Client: My target is a eukaryotic acylphosphatase: MQPASLPYQHITFEVFGRVQGVFFRKHTQRRAAELGLVGWVRNAEHGSVQGEAQGARDAIEAMKIWLRTKGSPKSRIDRCDIIDMPPTQQLSFDAFEVVK

The starting binder is a nanobody: QVQLVESGGGSVQAGGSLRLSCAASGRTFIIRVMAWFRQAPGKERENVAVIDFSDGSTYYAESVKGRFTISRDNAKNTVYLQMNSLKPEDTAVYYCAALIIGLGPGGGPGLTHYWGQGTQVTVSS

Predicted starting complex, target first:
């Protein structure tokens, strides 16, 4: 049985809509850093924005809301696919980075 | 392209069991995880169970812990969801999802989310 109190939550996400060319990745990095999350975000070839995030439960929940409803000022979020990965005891990343 | 095909859905009485299957097929691909989601009428889609193909670790939604088990067939790109002690609240369309490993232009991580068509599970009281 997996304990409910593992230290770090882990998600993957993919955001669809008007999300490229609107500074979405920069704002994602900024929001993740504000929340103390680590991970990455990139533009996908087919026009979506995708990535991963790890961190405290409350921070991950806030990030999910931001990814689903807010995004960058000029963005339009049409759909956000999020998978809750198994929790982790060790962070897999040093910071939250925009990647290519 | 990767296609995900669910099977095994149907109707059962409360307390019964069902086993769902999801097979991934298509061009050469590497699966990072496979997952089951569900969506009941009027509700948001819920992440039910996840299995990480790299180490076999799992995630379960609190509402299904102890009743549902996700497993995989290592020889096939197939996962199963064994659903025991079913309740009317488990009634939903169940979707299979997969994360496929890819690389970004600079060699960094890239993930692609794929979804199946869904299979109906109905639990009557």
């Amino acid at each position: 049985m997996q304990p409910a109190s593992l230290p770090y939550q882990h998600i993957t996400f993919e955001v669809f809509g008007r999300v490229q060319g609107v500074f979405f990745r920069k704002h994602t990095q900024r929001r993740a850093a504000e929340l103390g999350l680590v991970g990455w975000v990139r533009n996908a070839e087919h026009g979506s924005v995708q990535g991963e995030a790890q961190g405290a439960r409350d921070a991950i929940e806030a990030m999910k809301i931001w990814l689903r409803t807010k995004g960058s000022p000029k963005s339009r979020i049409d759909r956000c696919d999020i998978i809750d990965m198994p929790p982790t005891q060790q962070l897999s990343f040093d910071a939250f980075e925009v990647v290519k | 392209q990767v296609q995900l095909v669910e099977s095994g859905g149907g109707s059962v009485q409360a307390g019964g069991s069902l086993r769902l299957s999801c097979a991934a097929s298509g061009r050469t691909f590497i699966i990072r995880v496979m997952a089951w989601f569900r969506q009941a009428p009027g509700k948001e889609r819920e992440n039910v169970a996840v299995i990480d193909f790299s180490d076999g670790s799992t995630y379960y939604a609190e509402s299904v812990k102890g009743r549902f088990t996700i497993s995989r067939d290592n020889a096939k790109n197939t996962v199963y969801l064994q659903m025991n002690s079913l309740k009317p609240e488990d009634t939903a369309v169940y979707y299979c999802a997969a994360l496929i490993i890819g690389l970004g232009p600079g060699g960094g991580p890239g993930l692609t989310h794929y979804w199946g068509q869904g299979t109906q599970v109905t639990v009557s009281s």

Where do they meet?

Consultant: Mainly on the target's strands and an adjoining loop. With each chain numbered sequentially, binder F37 and V50 rest on target I83, while binder V33, S57 and Y59 cover the target's D84 to P86 stretch. In the binder's CDR3, L99 meets target T12, P109 and L111 meet W40, and H113 hydrogen-bonds to E14. All structures and binding changes here are computational predictions, not measurements. Each mutant is compared with the reference, the best design so far.

Client: What would you expect from T112->Y in the binder?

Consultant: Expect much weaker binding. T112 in CDR3 has no steady target contact, yet the tyrosine mutant cannot be docked with confidence. Lost contacts don't explain that; perhaps the ring disturbs the loop.

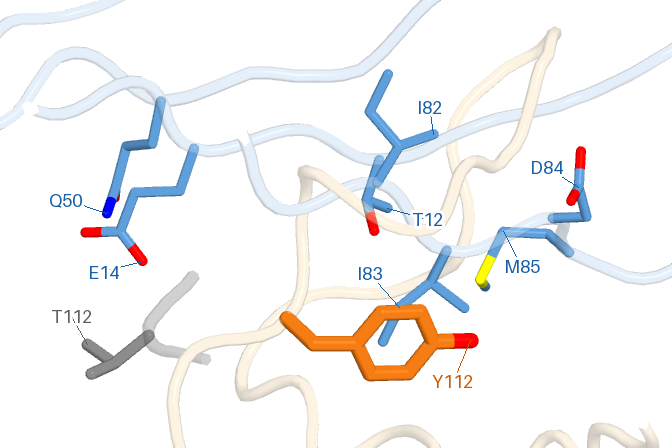
T112->Y, overlaid on the reference pose near target Q50 and I83, with the old side chain gray, the new one orange and target residues blue. The close-ups each come from a single predicted structure, whose polar contacts are dashed; a bond that most other predictions lack is treated as absent in the text.

Client: Is R32->M with L111->E favourable or unfavourable?

Consultant: Strongly unfavourable, by prediction, with no reliable pose. In the reference, CDR1's R32 forms a salt bridge with target E52, and L111 lies against W40 and E52. Methionine cannot keep the bridge, and glutamate may be repelled by E52, but either mutation could be responsible.

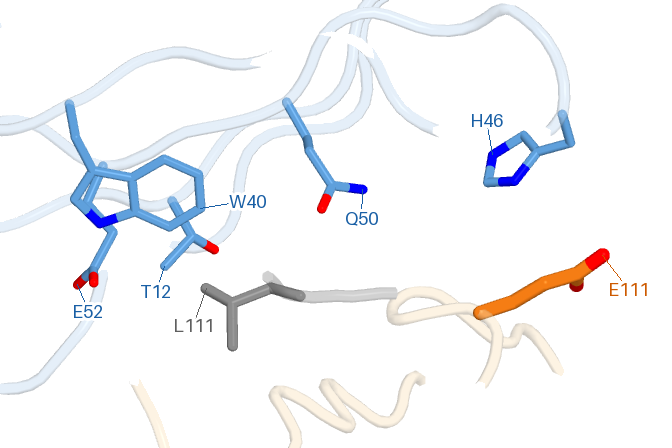
L111->E, overlaid on the reference pose beside target W40, Q50 and E52.

Client: Does P109->A do anything to binding?

Consultant: Not really, it's predicted to be neutral. This CDR3 proline rests on target W40, whereas alanine only grazes R42. The proline's contact appears dispensable.

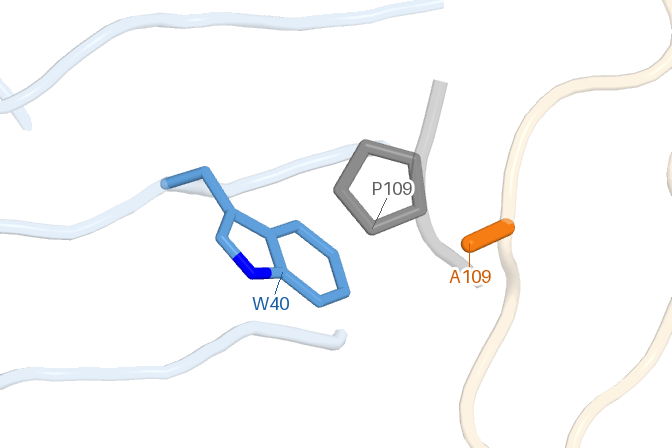
P109->A beside target W40.

Client: Compared with the reference, does T58->I improve binding?

Consultant: No, modelled binding is on a par. Both residues at this CDR2 position merely brush target P86, so the extra hydrophobicity probably has little to work on.

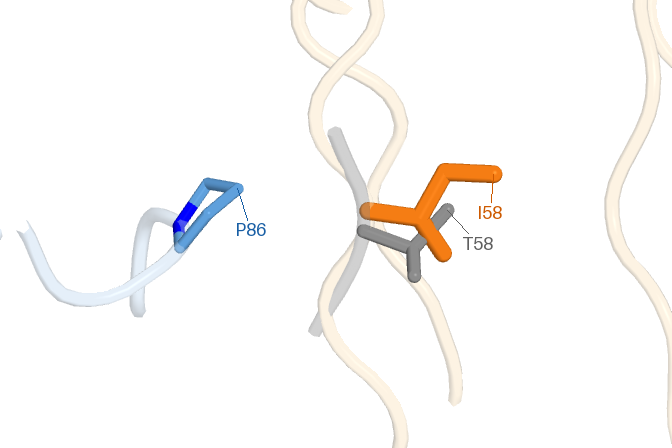
T58->I beside target P86.

Client: Would V50->L hurt the binder's grip?

Consultant: Yes, it should weaken it, the prediction says. Valine in CDR2 sits on target I83, while leucine meets P86 instead. Binder H113 gains target T12, but binder S57 and Y59 lose P86 and D84. The longer side chain seems to unsettle a snug fit.

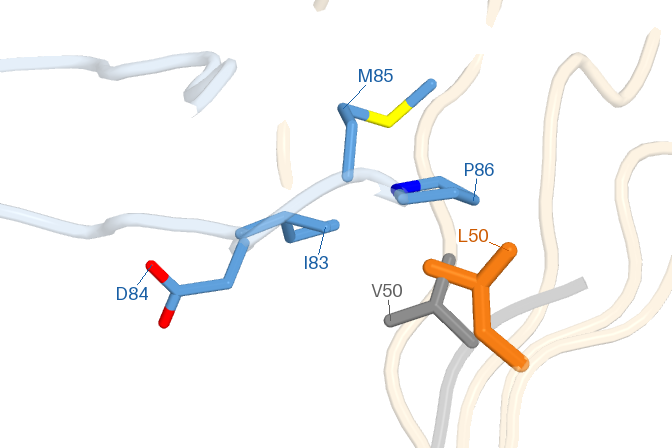
V50->L with target I83 through P86.

Client: Is the G106->A mutant a stronger binder?

Consultant: No, it's predicted to bind about as well. Neither residue at this CDR3 position holds a steady contact, and new packing between binder R32 and target M85 brings no evident gain.

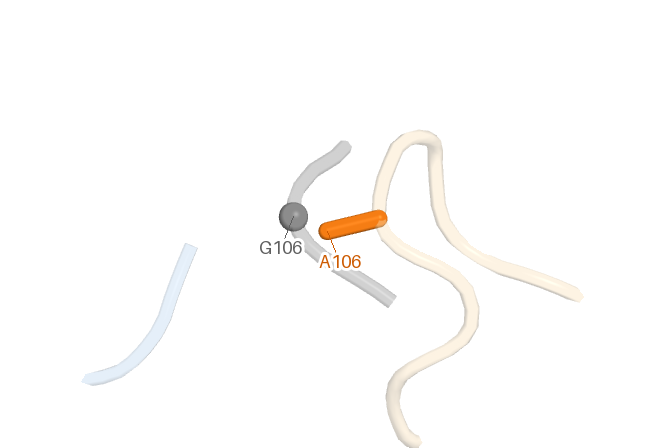
G106->A, with no target residue near enough to draw.

Client: What would you expect from V50->Y with L111->Y?

Consultant: Expect far weaker binding, with no trustworthy pose. Rings replace the aliphatic side chains lying on target I83 and W40. Crowding is plausible, particularly as leucine already fares poorly at binder position 50, but the effects can't be separated.

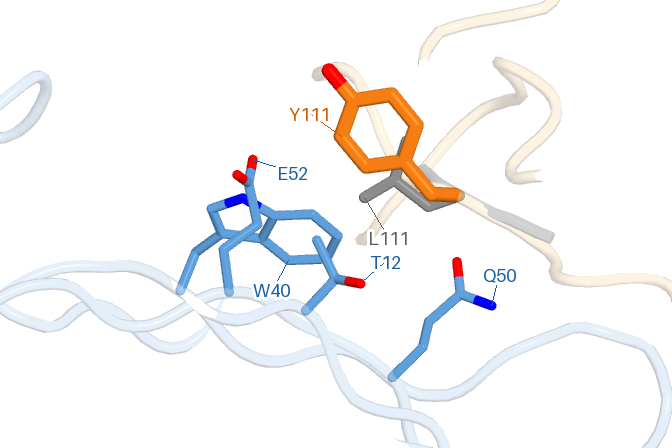
L111->Y, overlaid on the reference pose near target T12, W40, Q50 and E52.

Client: How would you rate L99->W with P105->Y?

Consultant: Unfavourable, as modelled. Tryptophan extends binder position 99 from target T12 to F13, E52 and I83. However, Y105 gives up the proline's contact with target K100, and binder N47 loses its hydrogen bond to the D84 backbone. Touching more of the target needn't mean a better fit.

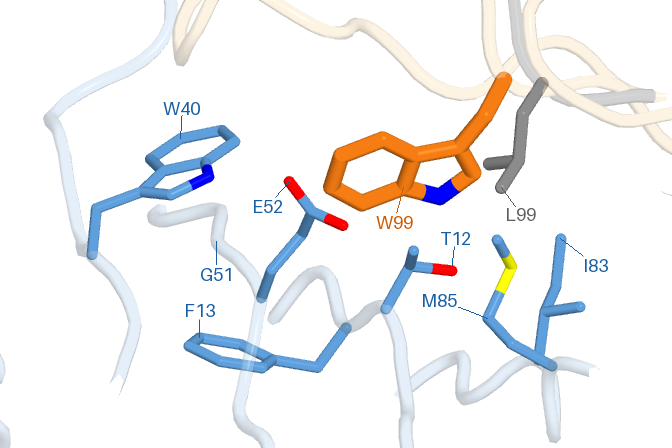
L99->W among target T12, F13, E52 and I83.

Client: Does L111->R alone have any effect?

Consultant: Yes, it weakens predicted binding. Arginine keeps the packing on target W40 and the backbone hydrogen bond to Q50, but loses contact with E52 despite their opposite charges. I infer that this spot prefers a compact hydrophobic side chain.

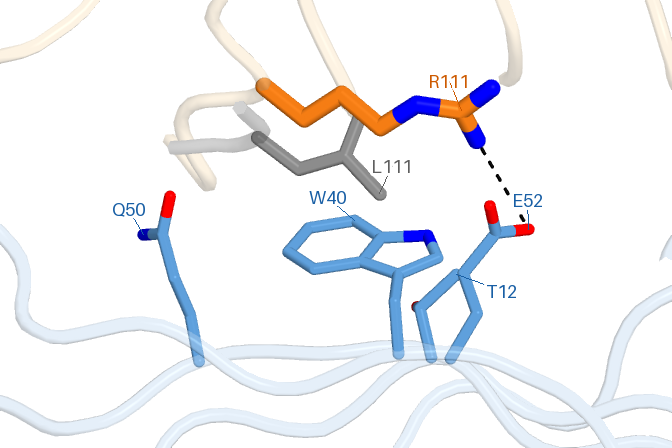
L111->R beside target W40, Q50 and E52.

Client: Does G106->I improve on the reference?

Consultant: No, computed binding is level. Where glycine has no steady partner, isoleucine just skims target E45, probably burying too little surface to matter.

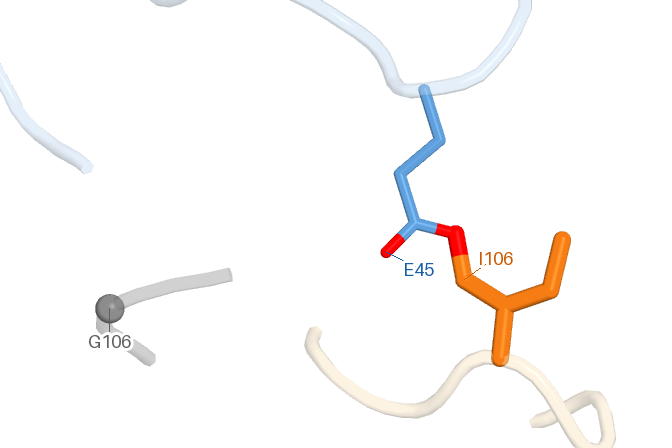
G106->I near target E45, with the old binder overlaid on the new pose.

Client: Would G110->S hurt the grip?

Consultant: No, it's predicted to improve it. This CDR3 glycine hardly reaches target R42 and Q50, whereas serine hydrogen-bonds to both, suggesting that a small hydroxyl suits these polar neighbours. Meanwhile binder R32 trades its E52 salt bridge for packing on M85. This mutant becomes the reference.

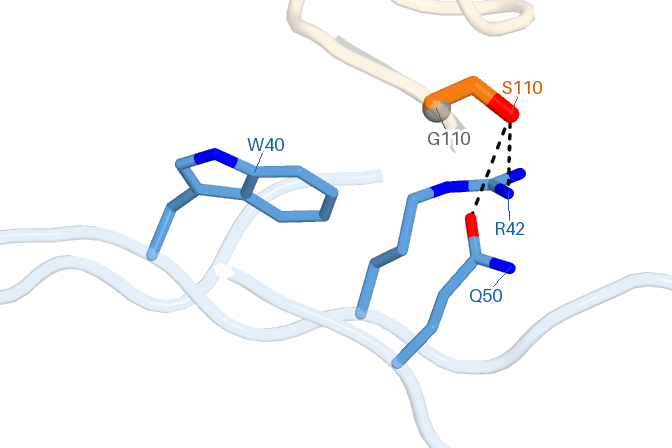
G110->S with target W40, R42 and Q50.

Client: Is the H113->I mutant a stronger binder?

Consultant: Yes, stronger in the prediction. Histidine hydrogen-bonds to target E14 and lies against E14 and I83; isoleucine keeps only I83. A nonpolar partner for I83 may be worth more than a hydrogen bond that competes with water. The mutation is carried forward.

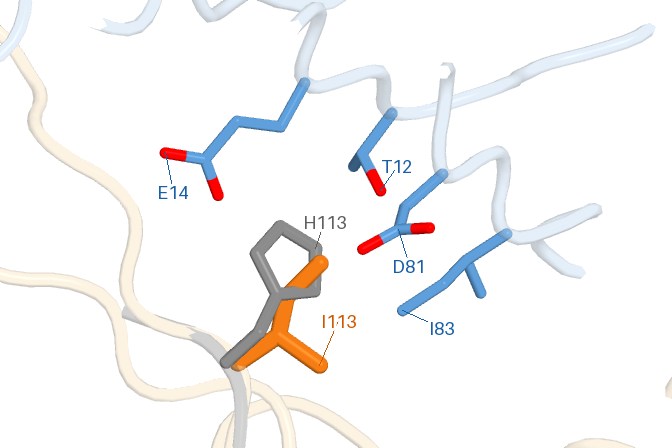
H113->I near target E14, D81 and I83.

Client: What would you expect from G104->D?

Consultant: Expect roughly unchanged binding. Glycine in CDR3 only grazes target R42 and K100. Aspartate forms a salt bridge with R42 and a hydrogen bond to the E45 backbone, and binder P109 gains a backbone bond to R42. But the aspartate also presses against the like-charged E45, which may cancel the benefit.

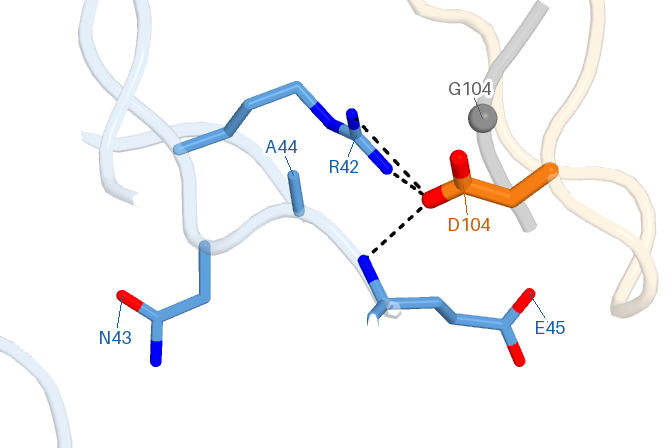
G104->D near target R42 and E45, with the old binder overlaid on the new pose.

Client: Is L111->S with I113->M favourable?

Consultant: Very unfavourable, by prediction. L111 now covers target T12, W40 and G51, with its backbone bonded to Q50; serine retains just a faint touch on Q50. Methionine keeps target I83 and adds D81. Losing the leucine is the likelier cause, though it isn't isolated here.

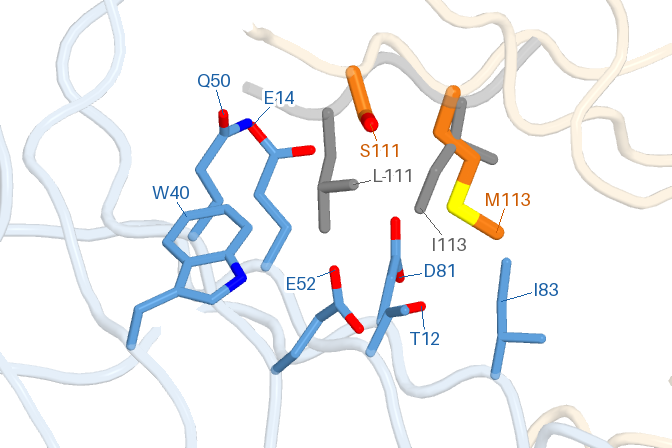
L111->S and I113->M, with target T12, W40, Q50, D81 and I83.

Client: Does L99->F with P105->L change anything?

Consultant: Yes, it sharply weakens modelled binding. L99 spans target T12, I83 and M85, while phenylalanine keeps only I83. L105 skims target E45 and K100, where proline rests on E45. Binder P109 gains target V99, but binder R32 and I113 lose M85 and I83. An aromatic at 99 may fit badly, although both such mutants also replace P105.

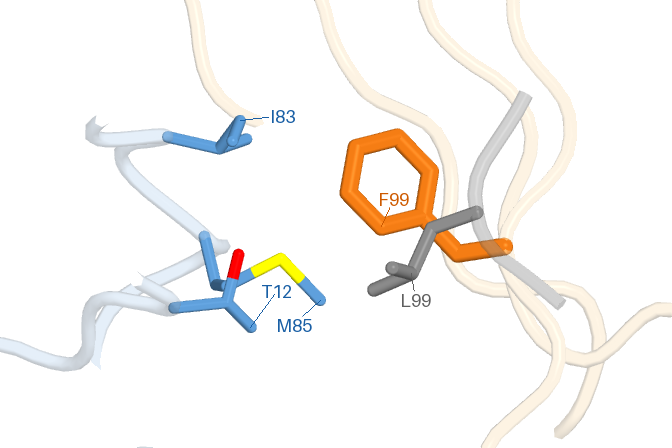
L99->F with target T12, I83 and M85.

Client: Against the reference, is G106->N an improvement?

Consultant: No, predicted binding is comparable. Asparagine, like glycine, only brushes target K100. With alanine and isoleucine also neutral, this position looks peripheral.

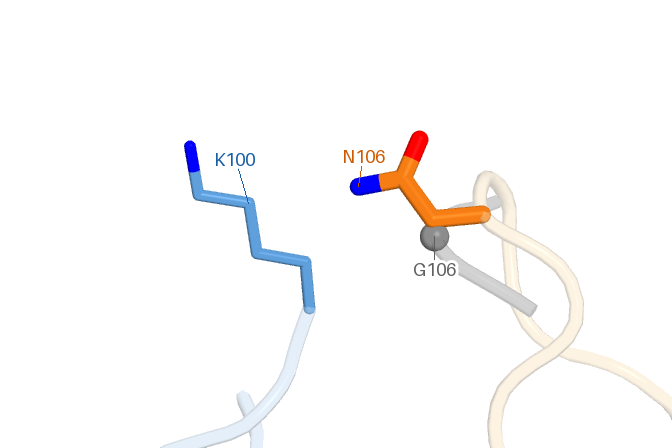
G106->N near target K100.

Client: Would V33->A with I101->L hurt the grip?

Consultant: No, the prediction is a better grip. Alanine in CDR1 keeps valine's contact with target M85, and neither residue at CDR3 position 101 has a steady partner. Elsewhere, binder D52 gains M85, Y59 gains P86, and T112 hydrogen-bonds to target Q50. A smaller residue at 33 may let the binder settle closer, but the credit belongs to the pair. Both enter the reference.

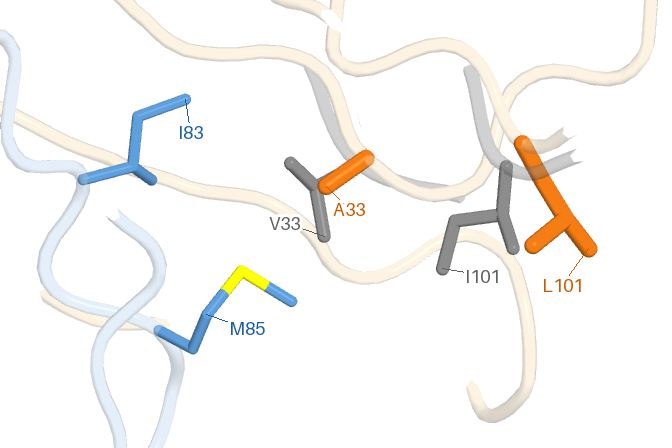
V33->A and I101->L, with target I83 and M85.

Client: Is the mutant with M34->I and Y59->R a stronger binder?

Consultant: Yes, it's computed to be stronger. Position 34 in CDR1 has no steady contact either way. In CDR2, Y59 lies on target D84 and P86; arginine keeps those, adds M85, and hydrogen-bonds to Q9 and the M85 backbone. Its long stem and polar tip seem well suited, though M34->I could contribute from within.

Binder A35, F37 and N47 also gain packing around target I82 and I83. Binder L99 loses I83, S110 loses its bond to Q50, and R32's intermittent bridge to E52 goes again. Both mutations are kept.

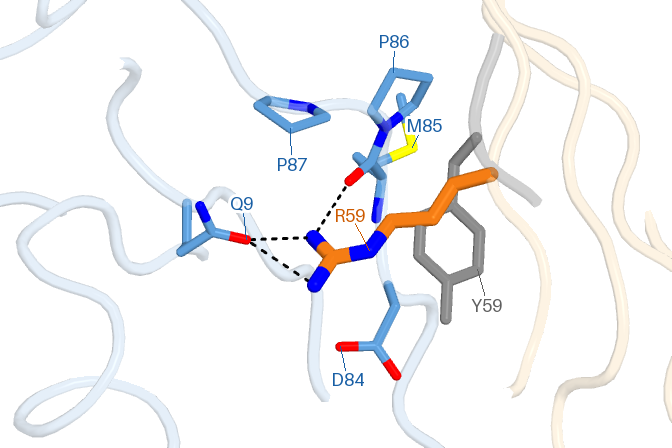
Y59->R with target Q9 and D84 through P87.

Client: What would you expect from S110->T?

Consultant: Expect about the same binding. Serine at this point simply rests on target R42; threonine does too, and hydrogen-bonds to R42 and Q50. Binder L99 and L111 regain I83 and G51, without a clear payoff. Either small hydroxyl residue seems to serve, and serine stays.

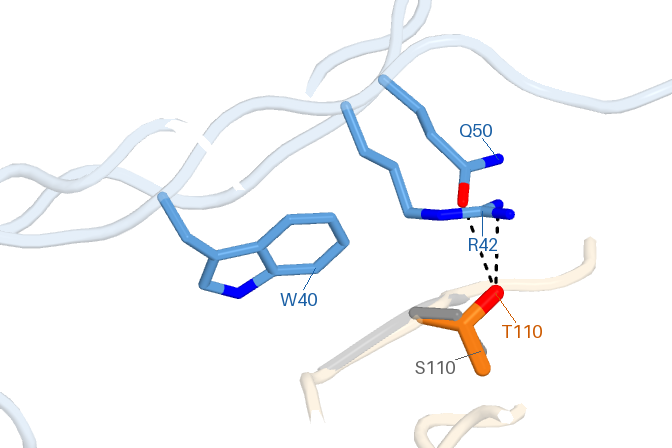
S110->T with target W40, R42 and Q50.

Client: Which design comes out best overall?

Consultant: The one carrying V33->A, M34->I, Y59->R, I101->L, G110->S and H113->I: QVQLVESGGGSVQAGGSLRLSCAASGRTFIIRAIAWFRQAPGKERENVAVIDFSDGSTRYAESVKGRFTISRDNAKNTVYLQMNSLKPEDTAVYYCAALILGLGPGGGPSLTIYWGQGTQVTVSS

It is predicted to bind far better than the starting nanobody, with a confidently modelled interface.

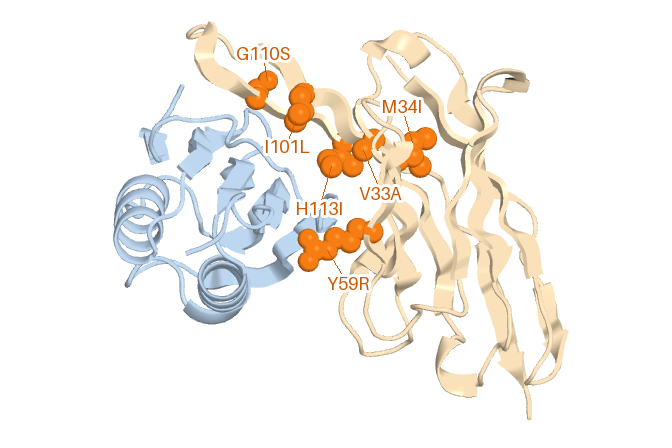
The final complex, with the target pale blue, the binder pale orange and side chains that differ from the start as orange spheres.

Client: So what does this target want from a binder?

Consultant: The predictions favour close, mostly nonpolar packing on two patches. Target I83, M85 and P86 are covered by binder A33, A35, F37 and V50, with R59 alongside bonding to target Q9 and the M85 backbone. The patch around target T12 and W40 takes binder L99 and L111, the latter also bonding through its backbone to target Q50.

They also favour serine or threonine at binder 110, facing target R42 and Q50, and isoleucine over histidine at 113. Binder positions 58, 106 and 109 tolerate the changes tried, and a salt bridge beside a like charge, as at 104, brings no predicted gain.

They argue against enlarging binder V50, replacing L111 or putting tyrosine at 112. Aromatics at 99 combined with the loss of P105 are also best avoided.